Researcher: The binder covers a long, mostly helical surface of the flagellar protein FlgN from Planctomycetota, where hydrophobic side chains lie among charged and polar ones.

The target is MNIWFDELIETFDRLLATYRELLETAKIKYHCLVSGHIAELEMLIYREKNQVEIAQLLEEKRQNIVNHYCQFYDIQEKNITVTSLISKIDNICREKICSCLDNLKHVIKELQEINQTNMTLIHYSLEITEDVMKIFCPSAYQYPVYQHTGKKQDNKFPKIFIDTEM

The starting minibinder is MSSSKRTRRRRLAKRPREYLAGLKFLERIYVEMLSELIGDDDDDDDDDDDDDDDDDDIVDAIFEKWNRFLSRFLKRLFD

This is the structural model for those sequences.
Amino acid sequence: MNIWFDELIETFDRLLATYRELLETAKIKYHCLVSGHIAELEMLIYREKNQVEIAQLLEEKRQNIVNHYCQFYDIQEKNITVTSLISKIDNICREKICSCLDNLKHVIKELQEINQTNMTLIHYSLEITEDVMKIFCPSAYQYPVYQHTGKKQDNKFPKIFIDTEM
Amino acid sequence: MSSSKRTRRRRLAKRPREYLAGLKFLERIYVEMLSELIGDDDDDDDDDDDDDDDDDDIVDAIFEKWNRFLSRFLKRLFD
């Protein structure tokens, strides 16, 4: 069995495990956002950052494995995809890689969906919180950084309302 | 202001500053993470600057970069 393909399969297994962890972290973030438990988000964000770092290192490793294979066999095709490359290997190795690719596609699609949901929750939570601040603390709402410009000169919204467009 | 949000506002009234601070902390960490790890995708080259550069919704920008990172990874595998 070719050691090159064994290393590629292992790298895909680690990528899949890492993206499954990212998906789980995103689901926990969803629950924290729905419950309003923002203090727990700090730990989840650092966890997510570490998971992304691992995924990037694994993707670099995957690319290097593919590049070394192409150099060894003198394949000049630019940007050869994994699916194109594995069409030339034995059935057992191809099945393992294809299974990982299918699972990765599924996990990443779920991750994209939950990321979209989390974005919507954060957006509405910010809007609601700002509305509450306007009602209960009108004078405290003079934080220009809240709006959108960092125009510190504040030449347009210094009057407490601030805003922009100025 | 009889907005129908009265019940929900009462639950959040004691913590709106903490909630807002937590969301802004989230924004800062994601911006740092995305700038360092994922890199920048010059999707807006005509940054006309007539708008003073501040994205109206930094949270949307962060999650859009995250989704582009994921889509580009899949594209390298399949396309």
């Amino acid at each position: 069995m070719n050691i090159w393909f064994d290393e590629l399969i292992e790298t895909f297994d680690r990528l899949l495990a890492t993206y499954r962890e990212l998906l789980e972290t995103a689901k926990i973030k969803y629950h924290c956002l729905v419950s309003g438990h923002i203090a727990e988000l700090e730990m989840l964000i650092y966890r997510e950052k570490n998971q992304v770092e691992i995924a990037q290192l694994l993707e670099e490793k995957r690319q290097n494995i593919v590049n070394h294979y192409c150099q060894f066999y003198d394949i000049q095709e630019k940007n050869i995809t994994v699916t194109s490359l594995i069409s030339k290997i034995d059935n057992i190795c191809r099945e393992k890689i294809c299974s990982c690719l299918d699972n990765l596609k599924h996990v990443i699609k779920e991750l994209q969906e939950i990321n979209q949901t989390n974005m919507t929750l954060i957006h509405y939570s910010l809007e609601i919180t700002e509305d509450v601040m306007k009602i209960f603390c009108p004078s405290a709402y003079q934080y220009p950084v809240y709006q959108h410009t960092g125009k510190k000169q504040d030449n347009k919204f210094p009057k407490i309302f601030i805003d922009t467009e100025m | 202001m009889s907005s129908s949000k009265r019940t929900r506002r009462r639950r959040l009234a004691k913590r709106p500053r903490e909630y807002l601070a937590g969301l802004k902390f989230l924004e800062r960490i994601y911006v740092e993470m995305l700038s360092e790890l994922i890199g920048d995708d010059d999707d807006d080259d005509d940054d006309d600057d007539d708008d003073d550069d501040d994205d109206d919704d930094i949270v949307d920008a962060i999650f859009e970069k995250w989704n582009r990172f994921l889509s580009r990874f899949l594209k390298r595998l399949f396309d």

Modeller: Two binder helices lie against that surface. All structures and binding effects here come from computation, not measurement. Each step is compared with the baseline, the best design so far.

Researcher: What does D56→H + D79→Y do? Binder D56 has no lasting target contact, and D79, in a loop, grazes target T81.

Modeller: The modelled interaction is essentially unchanged, so the baseline stays. Neither replacement engages the target any further, which probably explains it. Binder N67 loses a backbone hydrogen bond to target Q112.

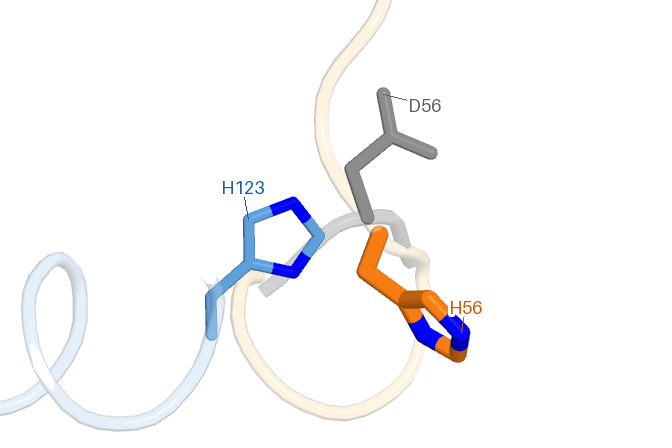
D56→H near target H123, with the old side chain gray, the new one orange and target residues blue. Dashes in these pictures mark polar contacts in a single prediction; only those that persist from model to model count as bonds in the text.

Researcher: And F69→I + L70→K? In the second helix, binder F69 rests against target Q56, and L70 against target Y19, I108, L111 and Q112.

Modeller: The pair is computed to be strongly unfavorable, with no reliable placement of the binder. Burying lysine's charge in a largely hydrophobic patch is probably costly, though losing the ring at 69 may contribute.

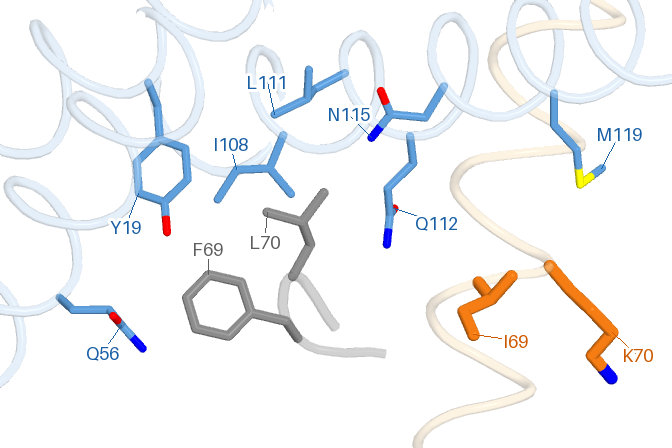
F69→I + L70→K with target Y19, Q56, I108, L111 and Q112.

Researcher: What about L12→I + M33→Q, in the first helix? Binder L12 makes no steady contact, while M33 meets target K49.

Modeller: The modelled interaction gets stronger, and both mutations join the baseline. I12 remains unengaged, but Q33 reaches target Y46 as well as K49. Binder L34 and F69 gain target V52, and L37 packs against Q56, although N67's backbone bond goes. Glutamine may suit these partly polar surroundings, but its effect isn't isolated.

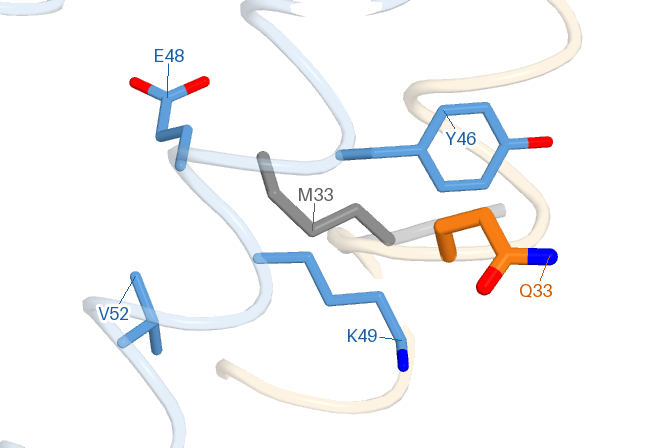
M33→Q with target Y46, E48, K49 and V52.

Researcher: Next is F73→L + R76→E. Binder F73 sits among target L15, Y19, E59, L104 and I108. R76 forms a salt bridge with target E59, close to the like-charged R62.

Modeller: The modelled interaction gets much weaker, leaving no dependable pose. Leucine probably underfills the ring's pocket, and glutamate would replace attraction to E59 with repulsion. Either could be responsible.

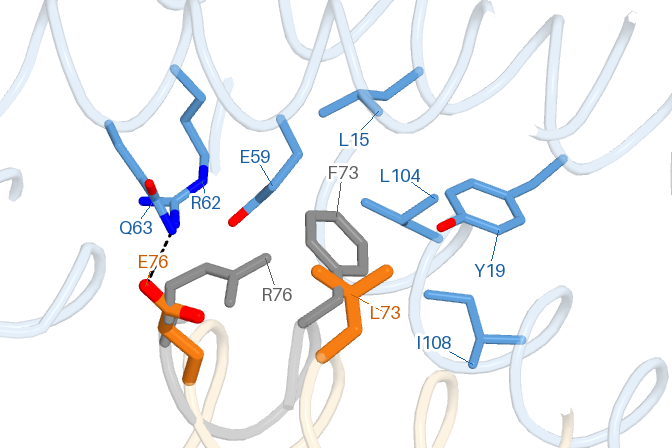
F73→L + R76→E with target L15, Y19, E59, R62, L104 and I108.

Researcher: How does R17→Q + L70→N fare? Binder R17 touches target M133, and L70 occupies the patch around target I108 and L111.

Modeller: This is computed to be highly unfavorable, and the binding position becomes uncertain. Asparagine is uncharged, so the difficulty at 70 may be polarity in general, though R17→Q could share the cost.

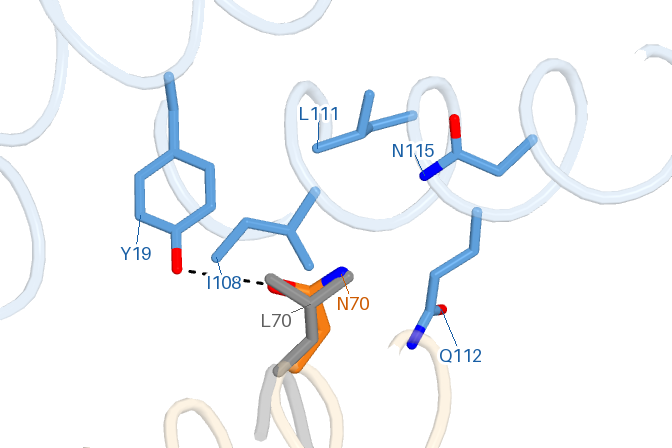
L70→N with target Y19, I108, L111 and Q112.

Researcher: What happens with L74→A + L77→M? Binder L74 lies against target K105 and I108. L77 contacts target F12, R62 and L101, with a hydrogen bond between its backbone and target V82's.

Modeller: The modelled interaction weakens sharply, and no trustworthy pose emerges. Alanine removes most of a packing side chain, while flexible methionine may fit less snugly than branched leucine. Their effects can't be separated.

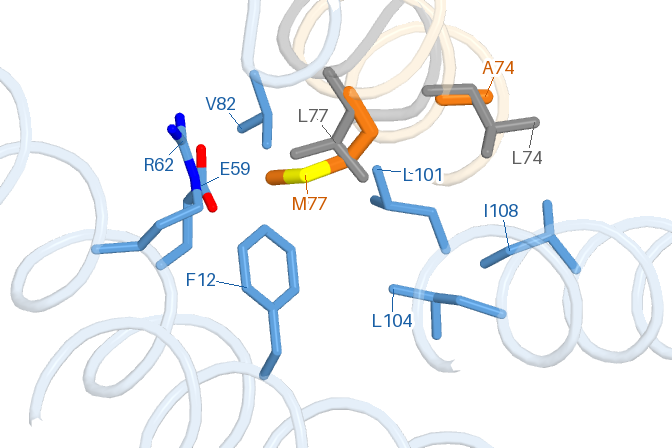
L74→A + L77→M with target F12, R62, V82, L101 and I108.

Researcher: And I29→L + D56→S? Binder I29 touches target I45 and Y46, whereas D56 has no steady partner.

Modeller: The combination is computed to be favorable and becomes the baseline. L29 keeps both contacts and adds target E42, while S56 settles against target H123. Leucine generally suits helices better than isoleucine, and a small serine may allow a closer approach. Either could help.

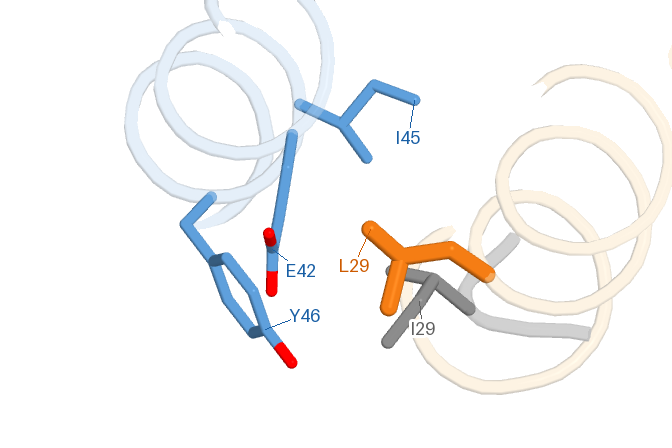
I29→L with target E42, I45 and Y46.

Researcher: What of L37→F + F78→H? Binder L37 packs against target K49, V52, E53 and Q56, with a backbone hydrogen bond to Q56. F78 covers target L101 and K105.

Modeller: Here the modelled interaction gets far weaker, without a credible pose. A ring may be too bulky at 37, and the more polar histidine may cover L101 poorly.

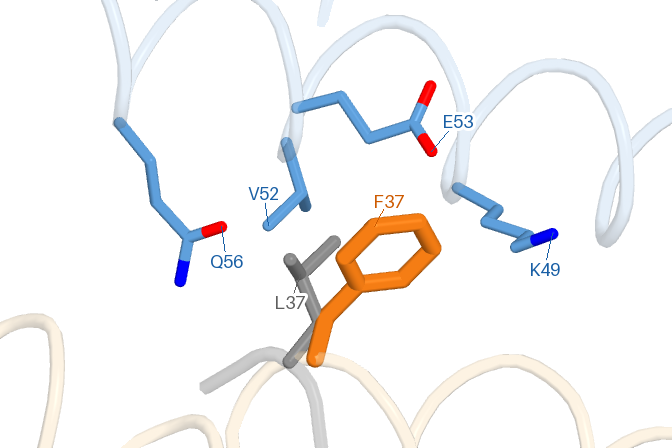
L37→F with target K49, V52, E53 and Q56.

Researcher: Take R8→K + F73→I. Binder R8 has no lasting contact, and F73 fills the pocket by target L15, L104 and I108.

Modeller: That is computed to be very unfavorable, and the binder's placement is unresolved. The mutation at 8 is conservative and away from the contacts, so suspicion falls on 73. Like leucine, isoleucine probably can't match the ring's reach.

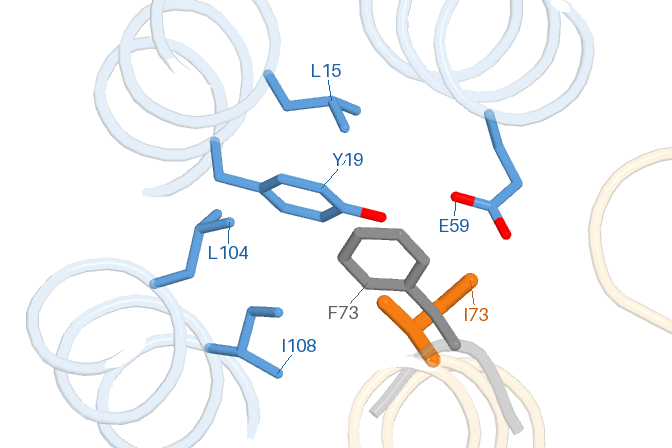
F73→I with target L15, Y19, E59, L104 and I108.

Researcher: How about L37→Y + R76→Q? Binder L37 spans target K49, V52, E53 and Q56, and R76 pairs with target E59.

Modeller: The modelled interaction gets much weaker, and the binder shifts. Y37 loses packing against V52 and Q56. Q76 gives up the salt bridge, hydrogen bonding instead to target R62, Q63 and the V82 backbone. Binder residues 77 to 79 gain contacts too, but these apparently can't compensate for the lost packing and charge pairing.

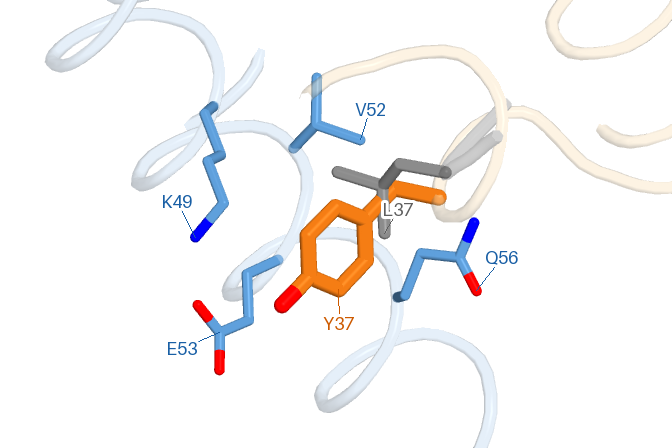
L37→Y with target K49, V52, E53 and Q56.

Researcher: What comes of R8→P + E27→I? Both binder residues are in the first helix, and neither touches the target steadily.

Modeller: The modelled interaction gets stronger, so both are carried forward. P8 makes no steady contact, but I27 packs against target I122 and L126. Binder Y30 gains packing and a hydrogen bond with target E48, while contacts with target E42 and M119 thin out. Replacing a charge with a hydrophobic group beside two aliphatic residues is the likeliest reason, though proline may contribute.

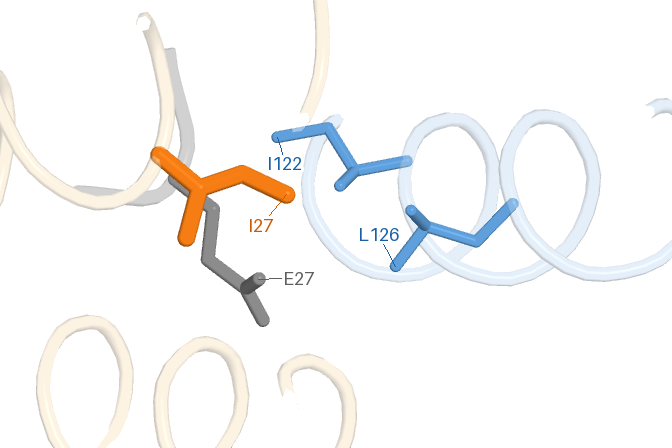
E27→I with target I122 and L126.

Researcher: And L29→F + L74→Q? Binder L29 contacts target E42, I45 and Y46, while L74 contacts target K105 and I108.

Modeller: The pair is computed to be about neutral and isn't kept. F29 loses Y46, and Q74 loses K105 but keeps I108 and hydrogen bonds to target Q112. Binder I27 loses its packing, while E36 gains a salt bridge with target K49. Gains and losses plausibly cancel.

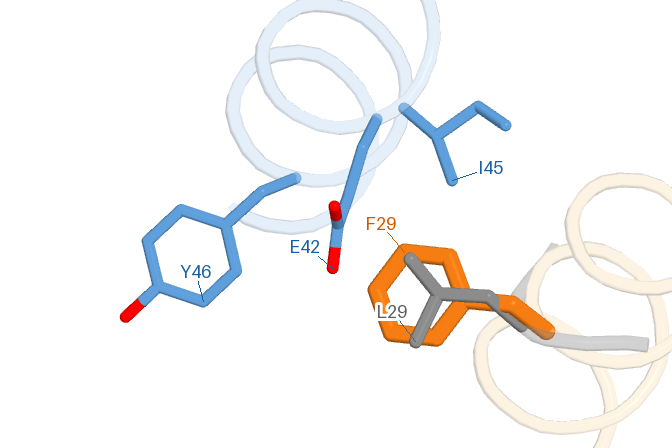
L29→F with target E42, I45 and Y46.

Researcher: What does R11→F + L20→I change? Binder R11 brushes target E165, and L20 lies on target T129, E130 and M133.

Modeller: The modelled interaction hardly changes, and the baseline stands. F11 meets target S35, while I20 keeps T129 and trades its other partners for L126. This end of the interface seems able to rearrange without much net effect.

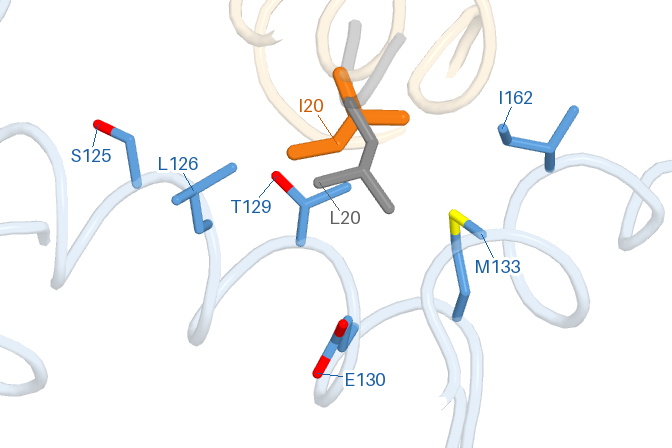
L20→I with target L126, T129, E130 and M133.

Researcher: Consider L70→Q + R76→Y. Binder L70 nestles among target Y19, I108, L111 and Q112, and R76 bridges to target E59.

Modeller: These are computed to be severely unfavorable, with no convincing pose. Glutamine brings polarity into the hydrophobic patch, and tyrosine can't form a salt bridge. Both explanations fit the earlier steps.

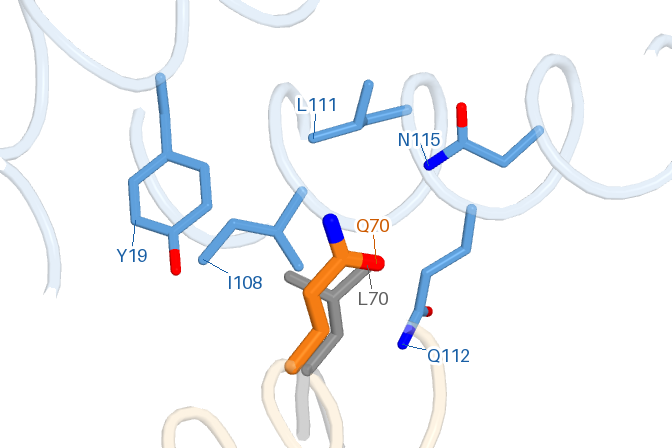
L70→Q with target Y19, I108, L111 and Q112.

Researcher: And L37→M + F73→Y? Binder L37 lines target K49, V52, E53 and Q56, while F73 touches target L15, Y19, E59, L104 and I108.

Modeller: The modelled interaction gets weaker, so neither is kept. M37 loses packing against Q56 but retains the backbone bond. Y73 hydrogen bonds to E59 and loses L15 and L104, while binder L70 loses target Y19. The hydroxyl may draw the ring out of its hydrophobic pocket, though methionine could also cost something.

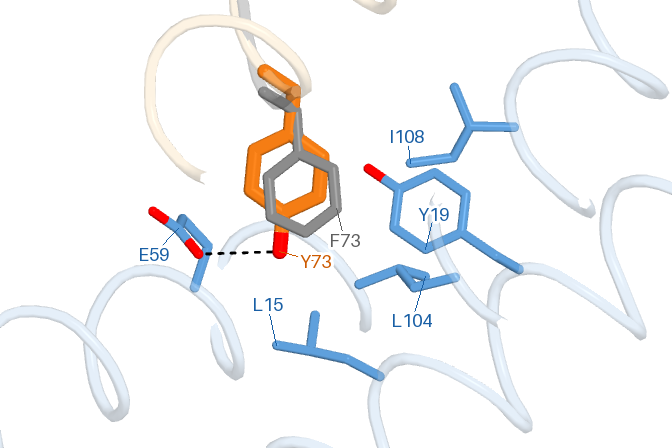
F73→Y with target L15, Y19, E59, L104 and I108.

Researcher: Which design comes out best overall?

Modeller: The one carrying R8→P + L12→I + E27→I + I29→L + M33→Q + D56→S. Its modelled interaction is much stronger than the starting design's, and its interface is predicted with confidence.

Its sequence is MSSSKRTPRRRIAKRPREYLAGLKFLIRLYVEQLSELIGDDDDDDDDDDDDDDDDSDIVDAIFEKWNRFLSRFLKRLFD

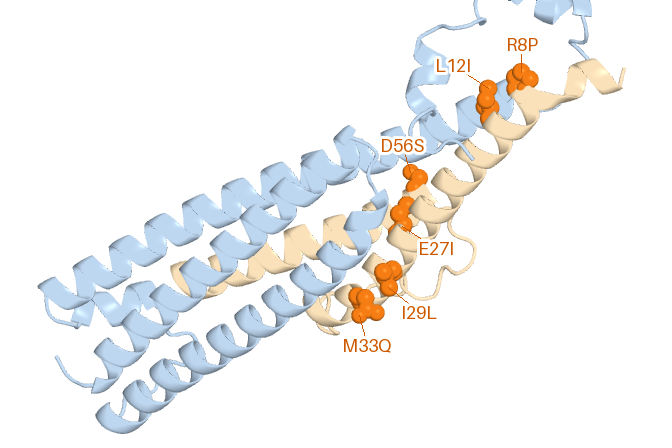
The final complex, with the target pale blue, the binder pale orange and side chains that differ from the start as orange spheres.

Researcher: So what does this target want from a binder?

Modeller: The predictions favor a hydrophobic face on the second helix: leucine at binder 70 and phenylalanine at 73 against target L15, Y19, L104, I108 and L111, with arginine at 76 opposite target E59. Binder L77 and F78 extend that face over target L101, while 74 can accept glutamine in at least one combination. Binder F63 and W66 also pack against the target, but remain untested.

On the first helix, they favor leucine at 37 against target V52 and Q56, isoleucine at 27 against target I122 and L126, and leucine at 29 with glutamine at 33 around target I45, Y46 and K49. Serine suits binder 56, beside target H123.

Because mutations come in pairs, individual assignments are inferences. The recurring patterns argue against polar residues at binder 70, smaller aliphatic ones or an added hydroxyl at 73, aromatic rings at 37, and losing the positive charge at 76.